An arginine projects from a helix of the target, a DNA ligase or perhaps one domain of it, amid glutamates, aspartates and the residues of neighbouring loops. This surface was the site for a series of mutants of a 118-residue nanobody, each made from the running best. All structures and binding effects described here were computed, and none was measured.

Target sequence: MKELLEVKKIFDSLASTSSRKEKERILEKYKNNRMFVECLQFLLDSNILTGISKNKICKNLNNTSHNELENIYDMLDYLIKNNTGRNIDVKTIQVFASKDEKLKDFIFNLATKSIKLGITYKTVDKIMPGLII

Starting nanobody: EVKLVESGGGLVQPGGSLRLSCAASGFTGTFRVMGWYRQTPGKQRDLVADILPEGYGFYGDSVKGRFTISRDNTKNTVYLQMNSLKPEDTAVYYCAALPPSSFGNRYWGQGTQVTVSS

Predicted complex (target, then binder):
């Protein structure tokens, strides 16, 4: 969870500026952070659909079963394999996000693919050739 | 059944070199990520290096500049060239591979021992 908090801060930095040069600088600085690059790849891959909207992720699901996720990579894999937004899927993400309150909103926004970074595939390909195909 | 088979481990003196290989069988297509982890007794597996299909690679801080990862997609094989080996590099080295659309569900090899001592 410490590593994921660092990744959240990188995404926050990208989202907080409108300058293309500053976005490129941030990408160049963190292109060797594997967790950041993997989360970025998940976010930007238009072939990955999770089926969970911002409305769905906030549902009250008190009596719903869930699966256990150990880390962010387990979450990403889970969402690829379970991409129709079932109540069990939503609850699974809610339970995973509840493990650290500082990361809850980031996990929800990643799971719903609702993070707006304002970068293009062209910009990412310039700094990280071949990452997103 | 997907199988990953490591080779190239062994005993080497400090400052020496080894080249590890890992061949995958039972998988049709190209793995998204292939790589190497290492483990000493009583510790978790640590990333040594990963490589994506077009050659974009990641290295652990302790091996950066000394180790080089490469892959041959036509053979589903990943290589680790280990130069300037130190006693701290002594570990079991595991091959790992992620299929397409996978971020965490790795296939693992059985491991190969690398021992660096005089």
């Amino acid at each position: 969870m410490k590593e994921l908090l660092e990744v959240k801060k990188i995404f926050d930095s990208l989202a907080s500026t409108s300058s293309r040069k500053e976005k490129e600088r941030i990408l160049e600085k963190y292109k060797n952070n594997r967790m950041f690059v993997e989360c970025l790849q998940f976010l930007l891959d238009s072939n990955i659909l999770t089926g969970i909207s911002k409305n769905k992720i906030c549902k009250n699901l008190n009596n719903t079963s869930h699966n256990e996720l150990e880390n962010i990579y387990d979450m990403l894999d889970y969402l690829i394999k379970n991409n129709t937004g079932r109540n069990i899927d939503v609850k699974t993400i809610q339970v995973f996000a509840s493990k650290d309150e500082k990361l809850k909103d980031f996990i929800f926004n990643l799971a719903t693919k609702s993070i707006k970074l304002g970068i293009t595939y062209k910009t990412v390909d310039k700094i990280m050739p071949g990452l997103i195909i | 059944e997907v199988k990953l088979v490591e080779s190239g481990g062994g005993l080497v003196q400090p400052g020496g070199s080894l080249r590890l290989s890992c061949a995958a069988s039972g998988f049709t297509g190209t793995f998204r990520v292939m790589g190497w982890y290492r483990q000493t007794p009583g510790k978790q597996r640590d990333l040594v290096a990963d490589i994506l299909p077009e050659g974009y690679g990641f290295y652990g801080d302790s091996v950066k500049g000394r180790f080089t990862i490469s892959r041959d997609n036509t053979k589903n094989t990943v290589y680790l060239q280990m130069n300037s080996l130190k006693p701290e590099d002594t570990a079991v080295y595991y091959c790992a591979a992620l299929p397409p659309s996978s971020f965490g569900n790795r296939y693992w090899g059985q491991g190969t021992q690398v021992t660096v001592s005089s």

Residues are numbered sequentially along each chain, not by an antibody scheme, which makes the target's arginine Arg34.

The first mutant, G104K, placed a lysine in CDR3. The starting nanobody had no reliably modelled position on the target, so Gly104 had no assignable contacts. The mutant ranked about level with the start, which remained the running best. Its placement was just as uncertain, suggesting that an added positive charge here was not enough to orient the binder.

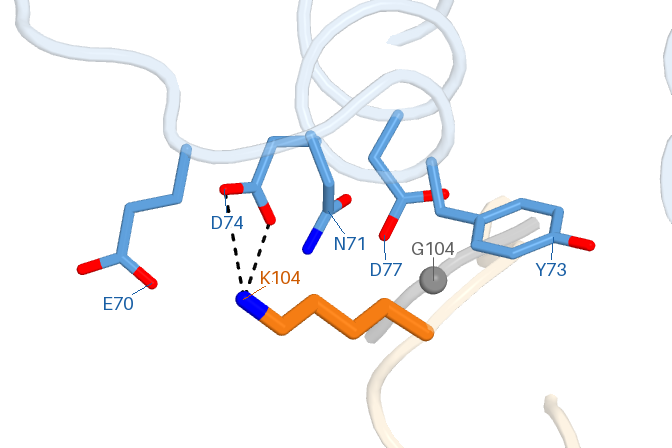
G104K near target Glu70, Tyr73 and Asp74, with the old residue in gray, the new side chain in orange and target residues in blue. Each close-up shows one of several predicted models, with close polar atoms joined by dashes; the text goes by what most predictions agree on, which may be fewer bonds.

S101L exchanged a small polar CDR3 residue, likewise without assignable contacts, for a hydrophobic one. The predicted effect was positive, and this mutant became the running best. The nanobody now adopted a defined pose, with Leu101 against target Asp77. Even charged residues offer carbon atoms for packing, and leucine probably covered more of this helix surface than serine could.

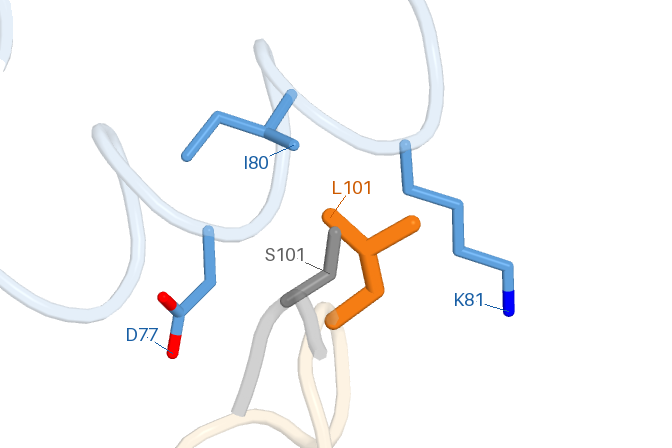
S101L beside target Asp77, Ile80 and Lys81, with the old binder superposed on the new pose.

E54N shortened and neutralized a CDR2 side chain. Glu54 had hydrogen-bonded to target Gln41 and touched Ile133, but also lay near the target's negatively charged Asp45. The mutation was expected to enhance affinity greatly and was carried forward. Asn54 formed hydrogen bonds to the backbone of target Gly130 and Leu131. Both relief of repulsion and the fit of an amide to exposed main chain may have contributed.

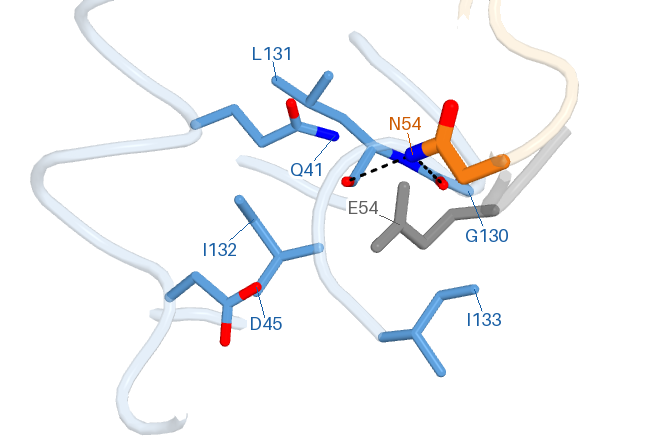
E54N with target Gln41, Asp45 and the stretch from Gly130 to Ile133.

Y56F removed the hydroxyl from Tyr56 in CDR2, a residue that hydrogen-bonded to the backbone of target Lys31 and nestled against Val37, Met128 and Leu131. This mutant ranked lower than the running best. The pose shifted, leaving Phe56 against target Lys31 and away from the hydrophobic patch. The hydroxyl had apparently helped to hold the ring in place.

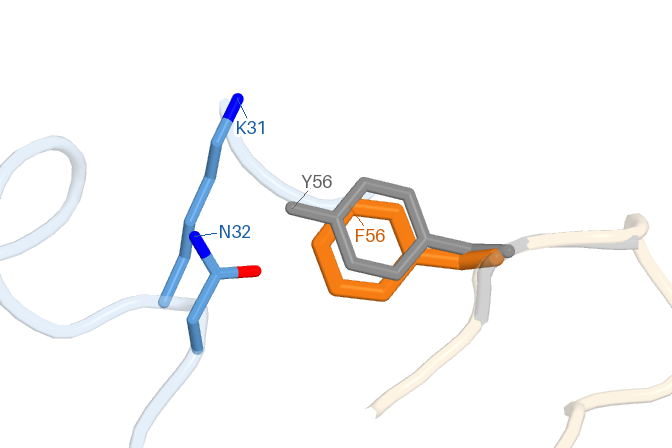
Y56F next to target Lys31 and Asn32, with the old binder overlaid on the new pose.

R32I put a branched hydrocarbon in CDR1. The binder's Arg32, although close to the like charge of target Arg34, made salt bridges to target Glu38 and Asp77 and rested on Tyr73. The change was predicted to be severely damaging. No dependable pose remained, perhaps because isoleucine could not link the acidic groups on the two target helices.

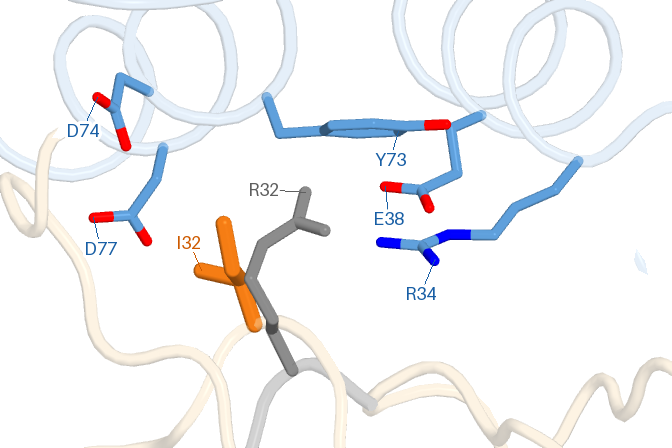
R32I among target Arg34, Glu38, Tyr73 and Asp77.

G57K added a long, charged side chain at a CDR2 glycine that only grazed target Asn32. It was predicted to be tolerated, without gain, and was not retained. Lys57 made equally marginal contact, which suggests a position peripheral to the interface. In a shifted pose, the binder's Arg32 exchanged its packing on target Tyr73 and Asp77 for a hydrogen bond to Gln41.

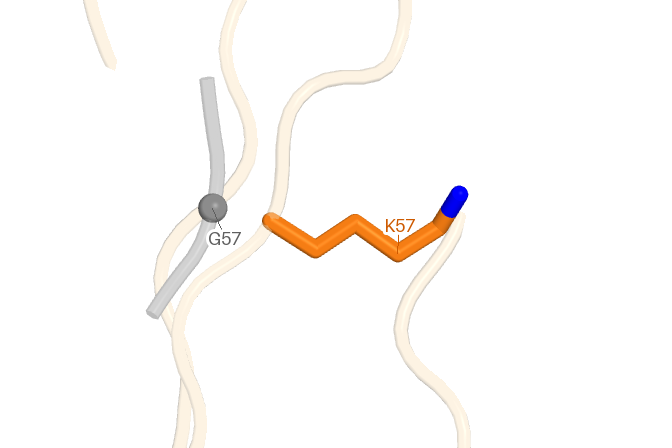
G57K, with no target residue near enough to be drawn.

F58Y added a hydroxyl to the CDR2 ring that lay across target Asn32, Asn33, Arg34 and Val37. Here the predicted effect was negative. Tyr58 hydrogen-bonded to the backbone of target Lys31, but the binder moved and the ring left target Asn33 and Val37. The new bond seemingly did not repay the lost packing.

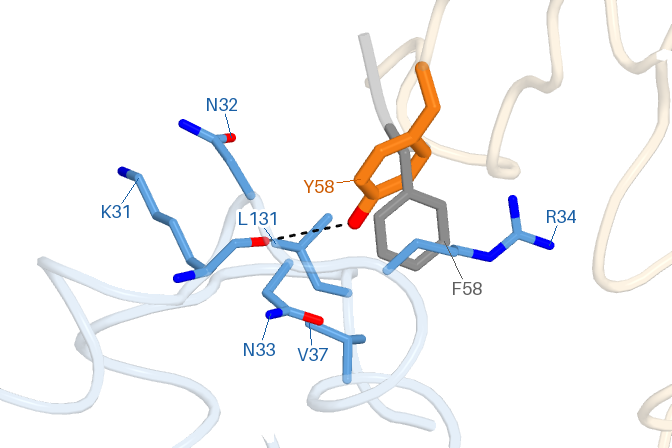
F58Y with target Lys31 to Arg34, Val37 and Leu131.

L52V trimmed a CDR2 leucine that leaned on target Glu38. The ranking hardly changed, and the running best kept its leucine. As the pose adjusted, Val52 found target Leu131 instead, so a smaller aliphatic group could apparently trade one contact for another.

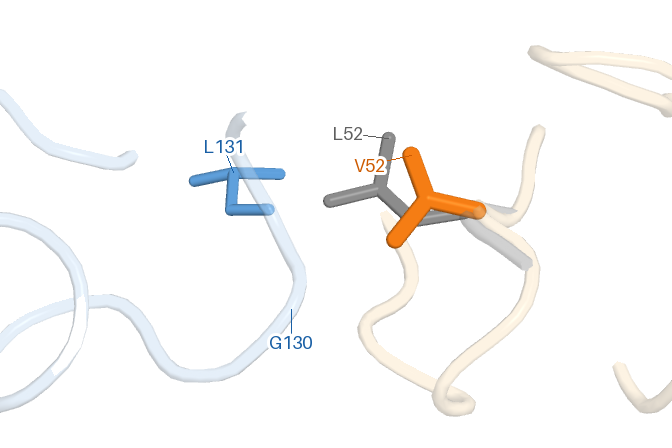
L52V near target Gly130 and Leu131, with the old binder superposed on the new pose.

Y59G stripped the side chain from a CDR2 tyrosine whose backbone hydrogen-bonded to target Asn32. The mutant ranked far lower. The pose changed, and Gly59 kept no consistent contact with the target. Glycine can form the same main-chain bond, so the likely cause was indirect: greater flexibility, or loss of the support that the ring gave this segment.

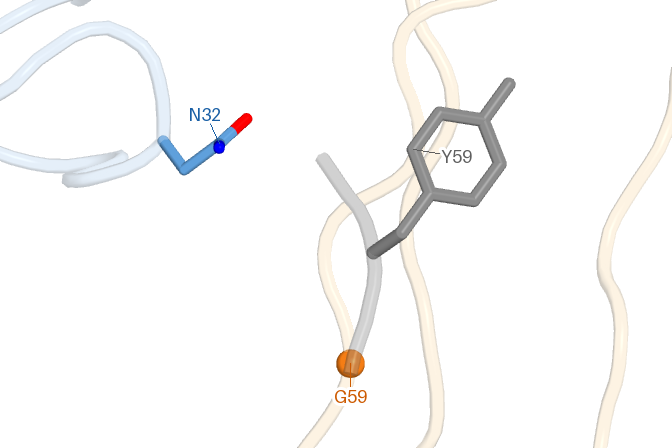
Y59G alongside target Asn32.

F103R replaced a CDR3 phenylalanine that packed against target Glu70 and Asp74 and hydrogen-bonded to the latter through its backbone. Predicted to be advantageous, the mutation joined the running best. Arg103 kept that bond and the contact with Glu70, while the backbone of the binder's Ser102 also bonded to target Asp74. A cation plausibly suited these acidic surroundings, although no salt bridge appeared.

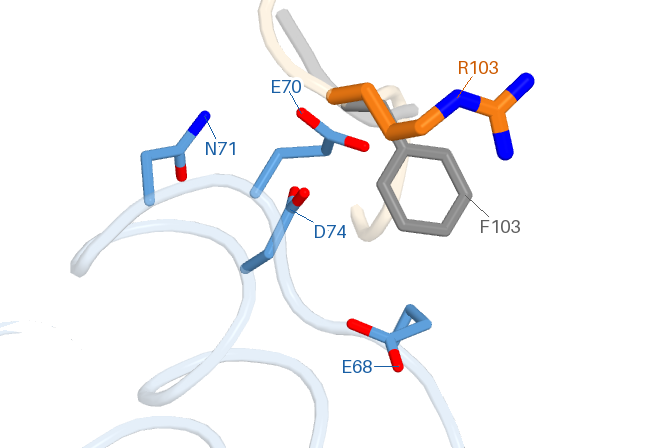
F103R with target Glu68, Glu70, Asn71 and Asp74.

L52K introduced a positive charge where the binder's Leu52 met target Glu38. It was expected to reduce affinity sharply. Lys52 touched Glu38 and hydrogen-bonded to target Gln41, but made no salt bridge, and the binder's Arg32 and Val33 lost packing on target Asp77 and Arg34, respectively. Since valine had been tolerated, the cost may have come from fitting a longer, charged group into a space suited to hydrocarbon.

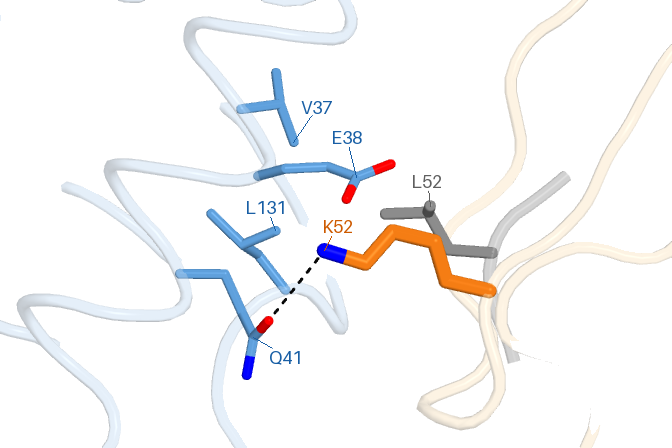
L52K among target Val37, Glu38, Gln41 and Leu131.

P100D substituted an acid for the CDR3 proline resting on target Asp77. The predicted effect was strongly negative. Asp100 gained a salt bridge to target Lys81 but brought its charge close to Asp77, and the binder's Arg32 lost its bridge to target Glu38. Repulsion was a likely cause, possibly compounded by losing proline's restraint on the loop.

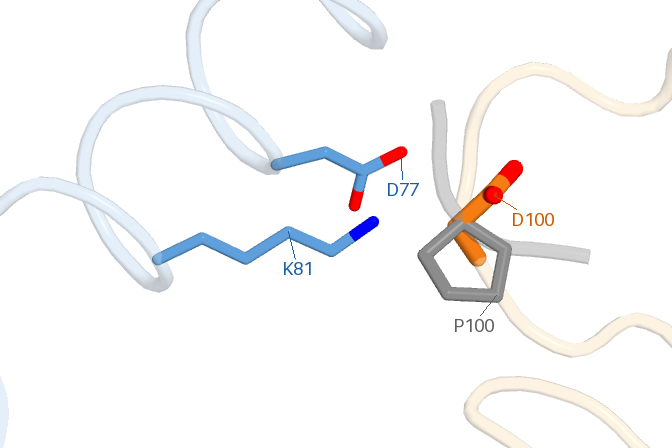
P100D beside target Asp77 and Lys81.

L101S restored the starting serine at a position where leucine by now contacted target Asp74, Asp77 and Tyr78. This mutant ranked far below the running best. Ser101 preserved a backbone hydrogen bond to Asp77 but none of the packing, and the bond from the binder's Ser102 to target Asp74 disappeared. Leucine's bulk therefore seemed to help seat the surrounding loop.

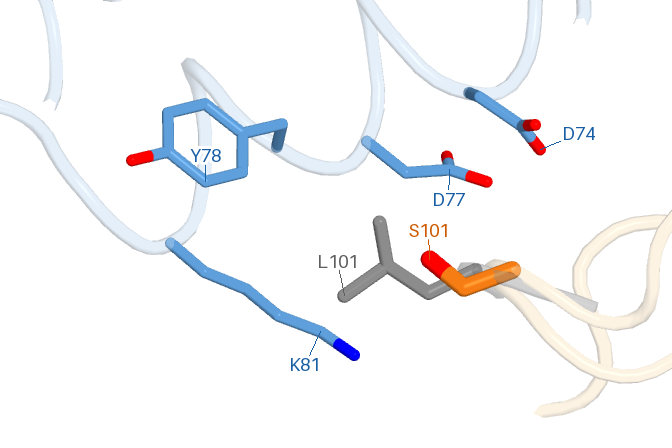
L101S with target Asp74, Asp77, Tyr78 and Lys81.

R106Y set a neutral aromatic residue in place of a CDR3 arginine that lay close to target Arg34. The mutant ranked higher and became the running best. Tyr106 hydrogen-bonded to that same arginine, so the gain probably came from turning a repulsive encounter into an attractive one.

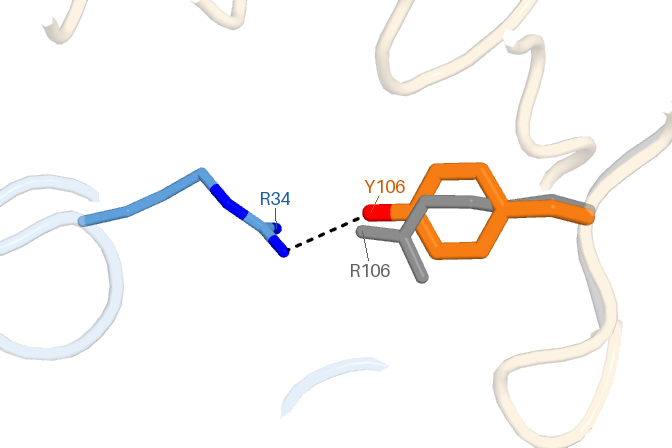
R106Y next to target Arg34.

S102K lengthened and charged the CDR3 serine whose backbone bonded to target Asp74. A large reduction in affinity was expected. Lys102 scarcely reached the aspartate, and the backbone bond was gone. Local geometry may have called for a small residue here, however attractive the opposite charges looked.

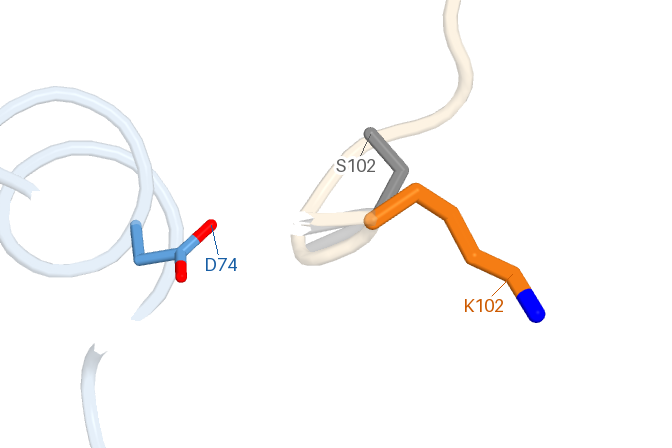
S102K alongside target Asp74.

R103F returned phenylalanine to the position where the binder's Arg103 touched target Glu70 and made a backbone bond to Asp74. The reversal was predicted to be damaging. Phe103 retained both interactions and even added packing on Asp74, so direct contacts did not explain the result. Longer-range attraction between arginine and the acidic patch would fit both directions of this exchange.

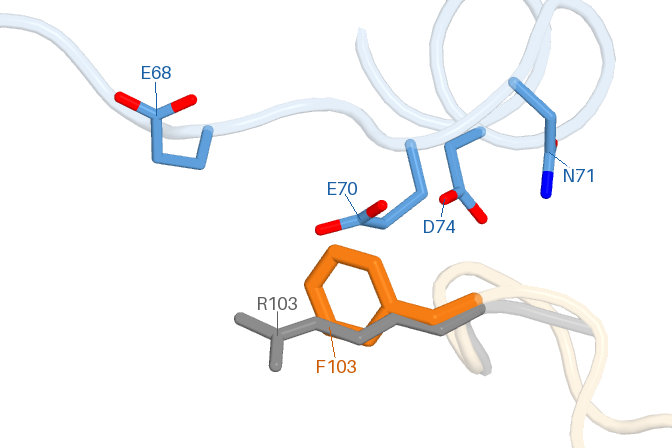
R103F with target Glu68, Glu70, Asn71 and Asp74.

Y106E placed a carboxylate where the binder's Tyr106 hydrogen-bonded to target Arg34. The mutant ranked much lower. Glu106 formed neither a salt bridge nor any other lasting contact with the target. The shorter side chain may have failed to span the gap, making reach as important as charge at this position.

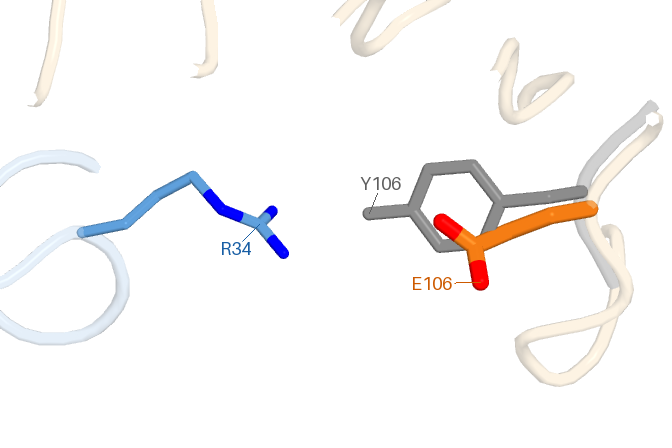
Y106E and target Arg34.

R32Q offered a neutral amide in place of the CDR1 arginine that bridged target Glu38 and Asp77 and lay on Tyr73. This was predicted to be highly damaging. As with isoleucine, the nanobody could no longer be placed with confidence. Polarity alone appeared to be no substitute for arginine's charge and length.

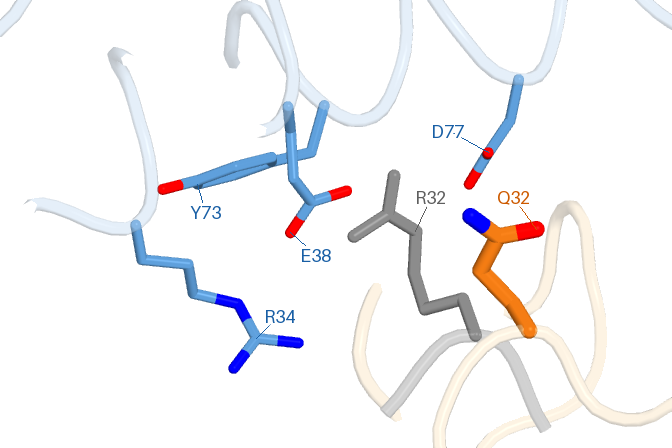
R32Q among target Arg34, Glu38, Tyr73 and Asp77.

The best design overall was E54N+S101L+F103R+R106Y. It ranked far higher than the start, and its interface was predicted with confidence.

Final nanobody: EVKLVESGGGLVQPGGSLRLSCAASGFTGTFRVMGWYRQTPGKQRDLVADILPNGYGFYGDSVKGRFTISRDNTKNTVYLQMNSLKPEDTAVYYCAALPPLSRGNYYWGQGTQVTVSS

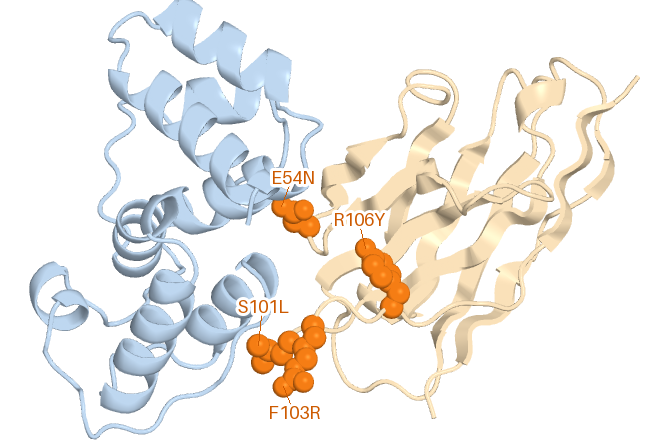
The final complex, with the target in pale blue, the binder in pale orange and the side chains that differ from the start as orange spheres.

On the target's acidic helices, the predictions favored a binder with arginine at position 32, pairing with both Glu38 and Asp77. Beside it they favored a CDR3 with proline at 100, a bulky hydrophobic leucine at 101, a small serine at 102 and a positive arginine at 103, an arrangement that presented backbone hydrogen bonds to target Asp74 and Asp77. Target Arg34 was best met by a long, neutral hydrogen-bonding partner, the binder's Tyr106. It also formed a salt bridge with the binder's Asp50, a position that was never varied.

Toward the target's loops, the preferred CDR2 had an aliphatic residue at 52, a neutral amide at 54, tyrosine with its hydroxyl at 56, phenylalanine without one at 58, and tyrosine rather than glycine at 59. The predictions argued against acids at binder positions 54 and 100, which lay near target aspartates. They also argued against adding a charge merely because its opposite was nearby: lysine at 52 or 102 and glutamate at 106 all ranked far below the neutral residues they replaced.